Student: The target is a pectinesterase inhibitor domain-containing protein from Pentapetalae.

Target sequence: INQHIQNYNFCVTSLQAIPITHVTNLQGVGTVAVELALQNATNTILTIEKMLSSKEFGPFAMNCLRDCLELYADAITMLVDAFVAFLAEHFDIATVLMRTVMDATSTCDEEFTEKKGESTVLAKENYNLFQLSDISSCIIKQVSSVPSQLSHVSP

Starting minibinder: MSEVEKLVEEVRESRREAGMPEMVIDALAVKLRYELNRLIRNGYTFEEAKEIAKDPDRGREVQKRL

The predicted pose of the binder on its target:
């Protein structure tokens, strides 16, 4: 019980850095967390597209940006599927998908590490999506340990 | 408005009519636009790109090759 309370407070405290104004329960917090991750990934795609259009980067960085763009486009599908799975109370599926998104951000970071000057190009974006996805996974796991309202009304 | 943008708007409206949340519609629209533009840039016609984008498994396989 104390372990679960501490894990919940850690997850919630991390989310309070995100502007959540009207969520009052754990499932609602999880919904917003996944939505924020999806919004973040969407904005990052737009950012990468702008970077590619600027032509300010050398061939190595341009290839990394193209690879990352594909990873983020795939992440959109994973995040939508995680959102749907979470709403359907398929918590294990939602958690796996969120961790797959985290892996995608790590893969994008690794693309840039062979050249030190390039290692910071998407560092902020990858960090933000990684953190939002990790927090979302944490909250989904906490929700999965609490009976749902639909399960609770069973005679 | 380009053919890509017209298709993206048609798909957005179809998803909205199906009851999909707007935030999800927006995210999927960004992905669709990216996929269509990438395919066209790599030599596919708009009609070919449209057909590839309608089949998620085929679209992922083509993306791997590009």

Tutor: Every structure and outcome here comes from a prediction model and its scoring of the interface, with nothing measured in a lab.

Student: What do the binder substitutions L28F, K31R and K64F do?

Tutor: Leu28 rests on target Val80. Lys31 lies against target Ala73 and Ile76, forms a salt bridge with Asp74, and hydrogen-bonds to Thr77 and the Ala73 backbone. Lys64 has no steady contact. The design is predicted to impair binding severely, and no reliable pose emerges. The larger side chains at 28 and 31 may crowd the interface.

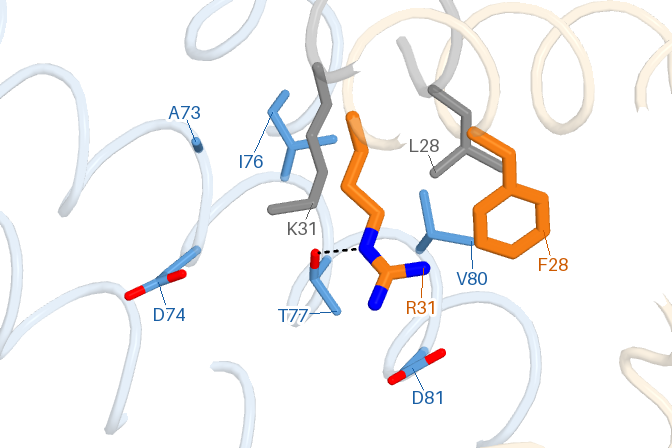
K31R and L28F near target Asp74, Thr77 and Val80, with old side chains gray, new ones orange and target residues blue. Here and below, any dashes link polar atoms that lie close in one sampled model; the description keeps to bonds found in a majority of the models.

Student: What about A27V with K31L?

Tutor: Ala27 sits against target Leu38 and Ile76, while Lys31 makes those polar links. The pair is far inferior to the start by the score, and the binder cannot be placed with confidence. Valine may be too bulky, and a leucine side chain cannot form lysine's hydrogen bonds.

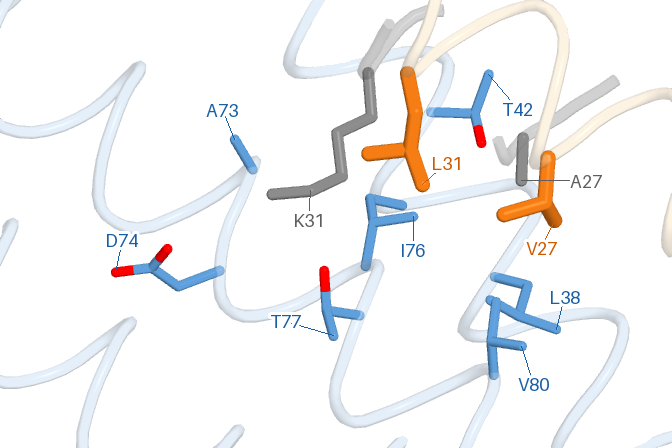
K31L and A27V with target Leu38, Asp74, Ile76 and Thr77.

Student: And M23L with K31R?

Tutor: Met23 touches target Glu35 and Leu38, and Lys31 reaches target Ala73, Asp74, Ile76 and Thr77. This design is computed to be unfavorable. Leu23 trades Leu38 for target Gln39, while Arg31 keeps the lysine's contacts except the backbone hydrogen bond. Either loss could matter.

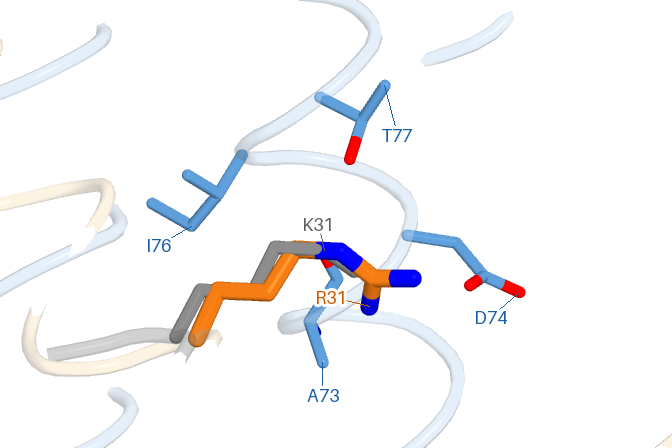
K31R beside target Ala73, Asp74, Ile76 and Thr77.

Student: How do M23H, V30K and Y34Q fare?

Tutor: Besides Met23 on target Glu35 and Leu38, these replace Val30, on target Thr42, Ile45 and Leu46, and Tyr34, on target Leu69 and Ala73. They are predicted to destabilize the complex greatly, leaving its arrangement uncertain. Polar side chains probably suit these largely nonpolar patches poorly.

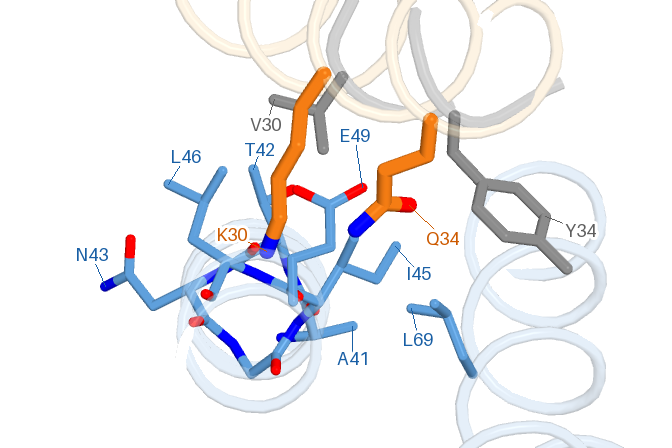
Y34Q and V30K, laid onto the earlier pose, near target Ile45, Leu46 and Leu69.

Student: What happens with V24I and Y34R?

Tutor: Val24 meets target Val80 and Phe83, and Tyr34 covers target Leu69 and Ala73. The result is computed to be highly unfavorable, with no dependable structure. Exchanging an aromatic ring for a charge may cost packing, though the larger isoleucine could contribute.

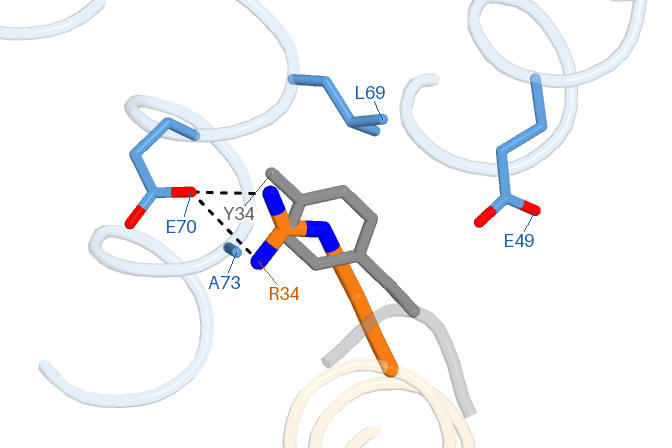
Y34R with target Glu49, Leu69, Glu70 and Ala73.

Student: And P21L with V30E?

Tutor: Pro21, in a binder loop, grazes target Phe83, while Val30 sits on target Thr42, Ile45 and Leu46. By the score this is far inferior to the start. No trustworthy pose results, but pressing a carboxylate against hydrophobic side chains is a plausible cost.

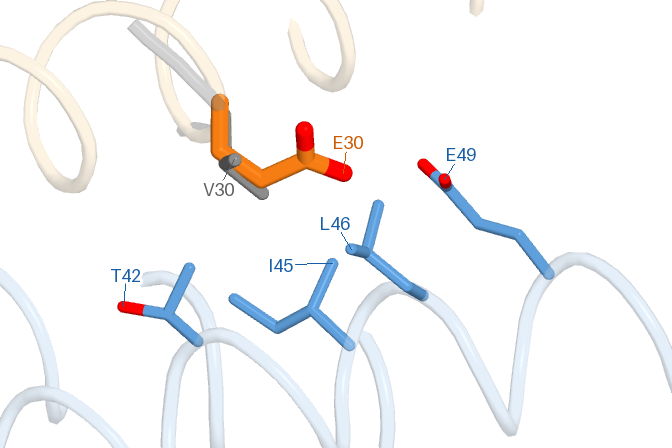
V30E, laid onto the earlier pose, among target Thr42, Ile45, Leu46 and Glu49.

Student: What do M23A and A27G give?

Tutor: Both old residues, in the binder's second helix, touch target Leu38, with Met23 also on Glu35 and Ala27 on Ile76. The pair is predicted to improve binding and becomes the best design so far. Ala23 keeps Glu35, Gly27 only brushes target Leu38, Thr42 and Ile76, and binder Arg33 gains a salt bridge to target Glu49. Smaller residues may let the helix settle better, despite glycine's usual cost to helices, but neither can be credited alone.

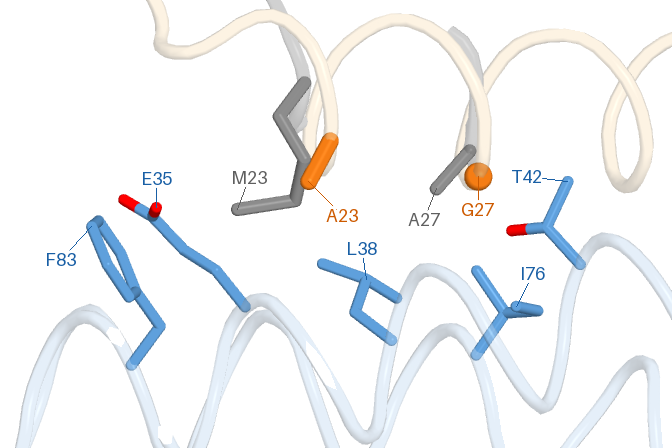
M23A and A27G facing target Glu35, Leu38, Thr42 and Ile76.

Student: Building on that, what about V24Y and L28R?

Tutor: Val24 now nestles among target Leu38, Val80 and Phe83, and Leu28 shares Val80. The substitutions are predicted to destabilize the complex severely, and the binder finds no convincing position. Tyrosine may overfill the space, while arginine brings charge to a nonpolar contact.

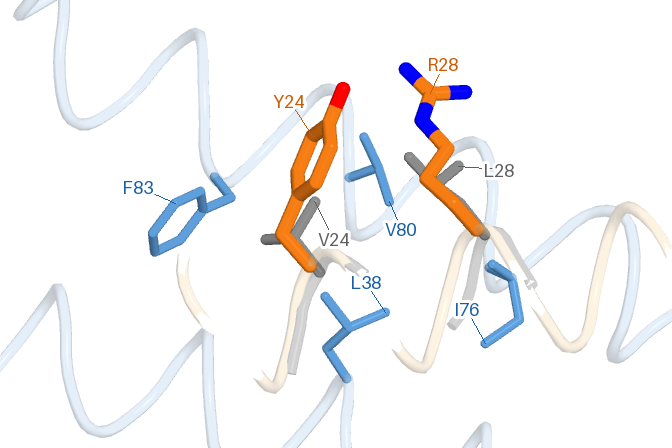
V24Y and L28R near target Leu38, Val80 and Phe83.

Student: How about V24I, V30H and Y34V?

Tutor: Val24 occupies that same patch, Val30 touches target Thr42 and Ile45, and Tyr34 touches target Leu69, Glu70 and Ala73. The score rates this far inferior to the best design so far. The binder shifts: Ile24 loses Leu38, His30 exchanges Ile45 for target Leu46, and Val34 retains only Leu69. Shape seems to matter as well as hydrophobicity.

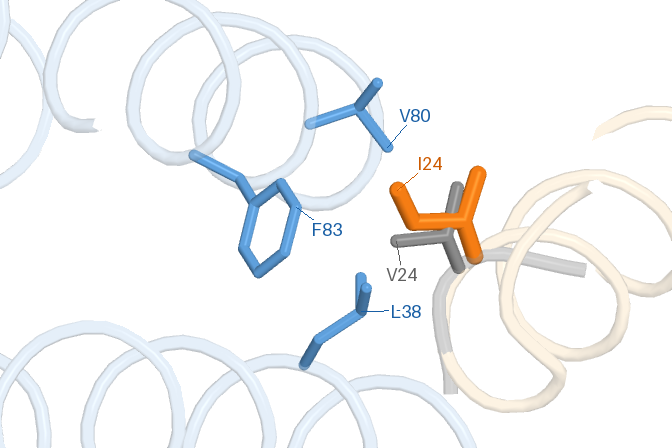
V24I among target Leu38, Val80 and Phe83.

Student: What follows from P21F, D26S and R33N?

Tutor: Pro21 leans on target Phe83, Asp26 skims target Thr42, and Arg33 pairs with target Glu49. Together the changes are computed to be very unfavorable, and the pose is unresolved. Replacing proline may disturb the loop. Asparagine also cannot form the salt bridge, though its value is unclear.

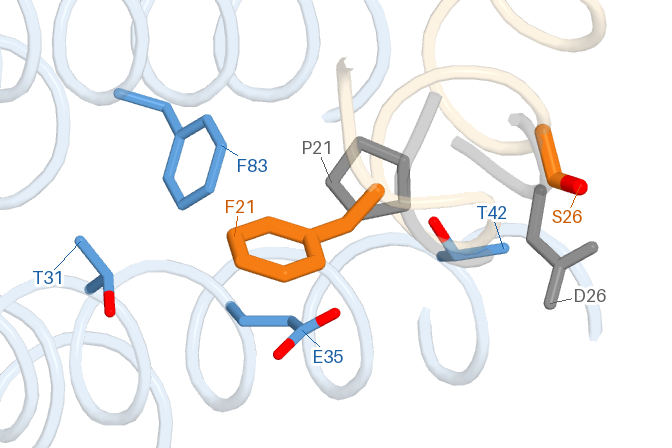
P21F and D26S with target Glu35, Thr42 and Phe83.

Student: And S2T, R33K and G59N?

Tutor: Ser2, in a loop, and Gly59, in the fourth helix, have no steady target contact, whereas Arg33 bridges to target Glu49. This design is superior by the score and becomes the best design so far, carrying all three forward. None of the new residues steadily touches the target, and binder Lys31 also loses its bridge to target Asp74. The contacts do not explain the gain.

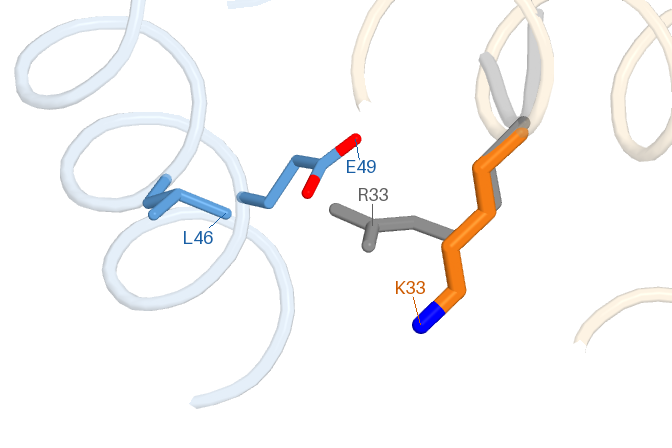
R33K near target Leu46 and Glu49.

Student: From there, what do V30A, L39M and R41D do?

Tutor: Val30 contacts target Thr42, Ile45 and Leu46, while binder Leu39 and Arg41 have no lasting target partner. Predicted binding is about unchanged, and the substitutions are not kept. Ala30 touches only Ile45, Met39 and Asp41 make no steady contact, and binder Val24 loses target Leu38. A smaller nonpolar residue at 30 appears tolerable, at least in this combination.

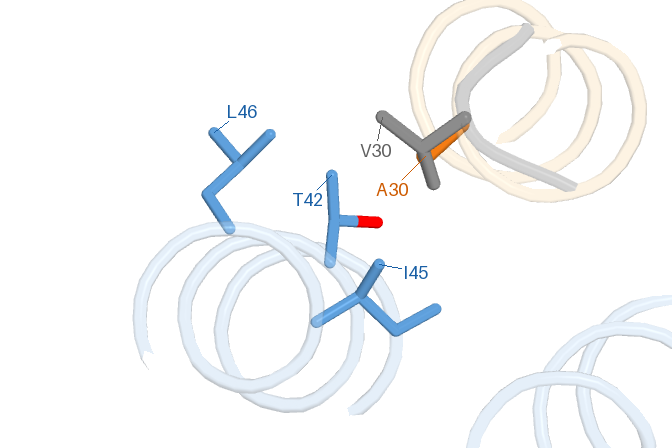
V30A beside target Thr42, Ile45 and Leu46.

Student: What about G27A with Y34E?

Tutor: Gly27 lightly touches target Leu38, Thr42 and Ile76, and Tyr34 lies on target Leu69 and Ala73. The pair is predicted to impair binding greatly, with no credible placement. Since the starting binder docks with Ala27, suspicion falls more on glutamate, which removes the ring and may repel target Glu70.

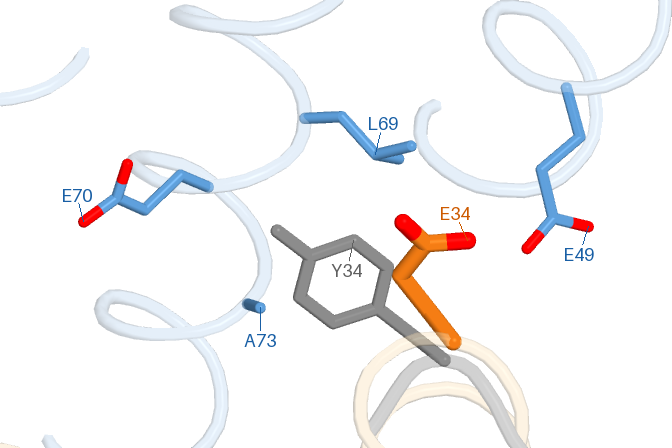
Y34E with target Glu49, Leu69, Glu70 and Ala73.

Student: How do S14E, A23Y and V30D turn out?

Tutor: Ser14, in the first helix, lacks a steady contact, Ala23 meets target Glu35, and Val30 covers target Thr42, Ile45 and Leu46. The design is computed to be strongly unfavorable, and its contacts cannot be read reliably. Bulk at 23 or a poorly solvated charge at 30 could be responsible.

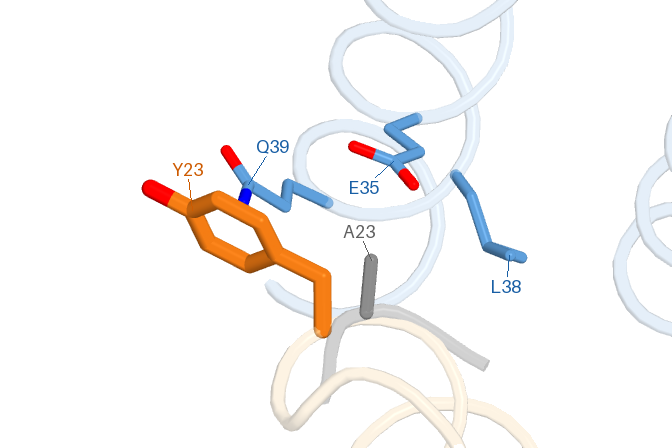
A23Y, laid onto the earlier pose, near target Glu35, Leu38 and Gln39.

Student: And V30T with Y34I?

Tutor: Val30 has those same partners, and Tyr34 spans target Leu69 and Ala73. By the score, this is inferior to the best design so far. Thr30 loses target Leu46, and Ile34 swaps Ala73 for target Ile45. Binder Arg38 gains a salt bridge to target Glu70, which apparently does not make up for the altered packing.

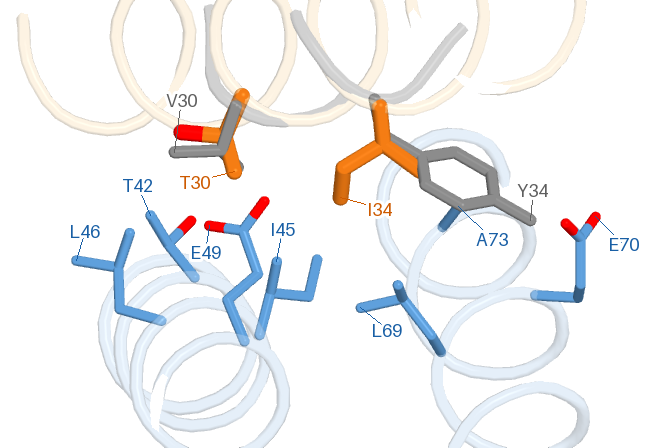
Y34I and V30T facing target Ile45, Leu46, Leu69 and Ala73.

Student: What comes of A23Q, G27V and Y34F?

Tutor: Ala23 touches target Glu35, Gly27 skims target Leu38, Thr42 and Ile76, and Tyr34 rests on target Leu69 and Ala73. The set is predicted to destabilize the complex greatly. The binder docks differently: Gln23 hydrogen-bonds to Glu35 and touches target Phe83, Val27 meets target Glu35, Val80 and Phe83, and Phe34 meets target Ile45, Ala73 and Ile76. Valine may not fit where glycine sits.

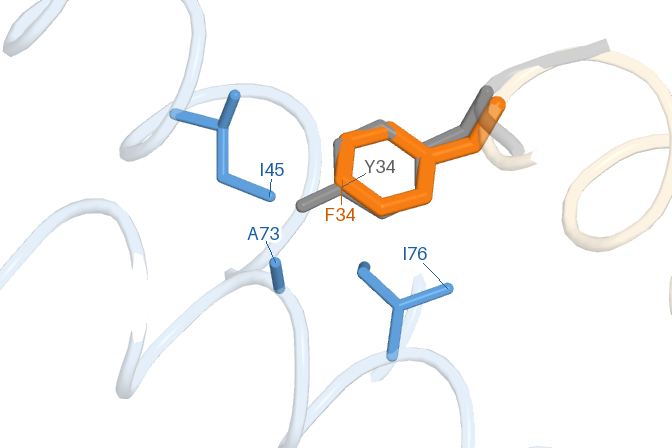
Y34F near target Ile45, Ala73 and Ile76, with the old binder laid onto the new pose.

Student: What about A23L, G27D and Y34R?

Tutor: These replace the same residues, Ala23 by target Glu35, Gly27 by Leu38 and Ile76, and Tyr34 on Leu69 and Ala73. The outcome is far inferior by the score, without a settled pose. Aspartate probably lacks both room and water at 27, and arginine may be a poor substitute for the ring.

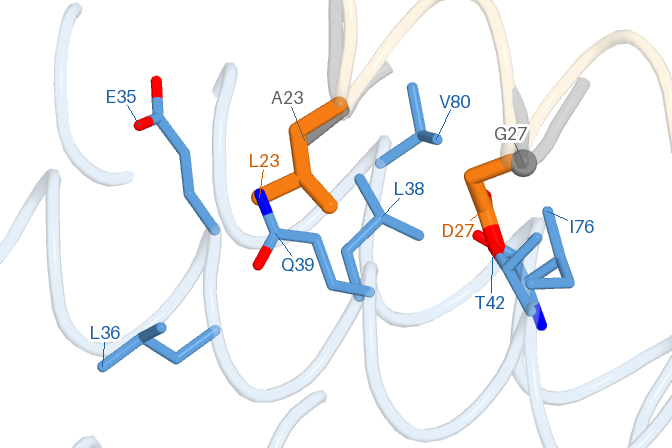
A23L and G27D, laid onto the earlier pose, near target Glu35, Leu38 and Ile76.

Student: And G27S with V30E?

Tutor: Gly27 lies close to target Leu38, Thr42 and Ile76, with Val30 against target Thr42, Ile45 and Leu46. These substitutions are predicted to impair binding sharply, and the docking is uncertain. Every design with an acid at 30 fares badly, suggesting a mismatch with that nonpolar patch, although none isolates it.

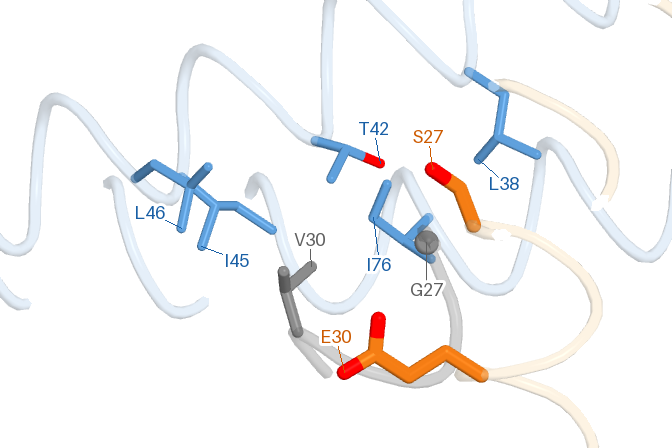
G27S and V30E with target Leu38, Thr42, Ile45 and Leu46.

Student: What do D26F, G27S and L28K do?

Tutor: Asp26 and Gly27 both graze target Thr42, Gly27 also nears Leu38 and Ile76, and Leu28 presses on target Val80. The design is computed to be highly unfavorable. Phe26 and Ser27 rest against Thr42, and Ser27 also hydrogen-bonds to it and contacts Leu38. Binder Arg38 pairs with target Glu70. However, Lys28 scarcely reaches Val80, binder Pro21 loses target Phe83, and binder Val24 loses Leu38. The lost hydrophobic packing probably outweighs the additions.

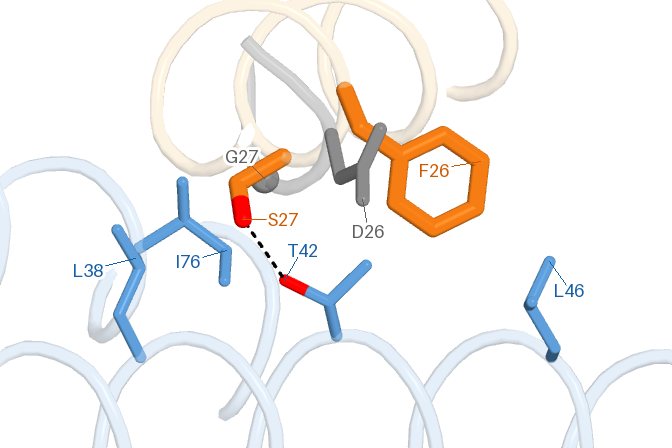
G27S and D26F beside target Leu38, Thr42, Leu46 and Ile76.

Student: Which design is best overall?

Tutor: The one carrying S2T, M23A, A27G, R33K and G59N. It is far superior to the start by the score, and its interface is predicted with confidence.

Final sequence: MTEVEKLVEEVRESRREAGMPEAVIDGLAVKLKYELNRLIRNGYTFEEAKEIAKDPDRNREVQKRL

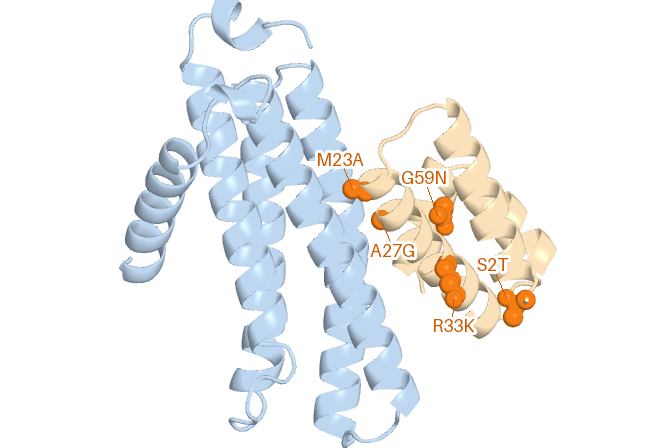
The whole final complex, with the target pale blue, the binder pale orange and side chains that differ from the start as orange spheres.

Student: So what does this target want from a binder?

Tutor: The predictions favor a helix lying closely along the target's helices, with a mostly nonpolar face. At one end, binder Pro21, Val24 and Leu28 cover the patch formed by target Leu38, Val80 and Phe83. Small residues are favored at binder positions 23 and 27, where alanine and glycine help as a pair.

Further along, position 30 suits a compact nonpolar side chain against target Thr42, Ile45 and Leu46. Binder Lys31 lays its chain on target Ala73 and Ile76 and hydrogen-bonds to Thr77, while binder Tyr34 covers target Leu69 and Ala73. No design replacing either comes out ahead.

Because the substitutions come in groups, these preferences are inferences. Still, the predictions disfavor bulk at 24 and 27, charge at 27, 28, 30 or 34, and giving up hydrophobic packing for an extra salt bridge or hydrogen bond.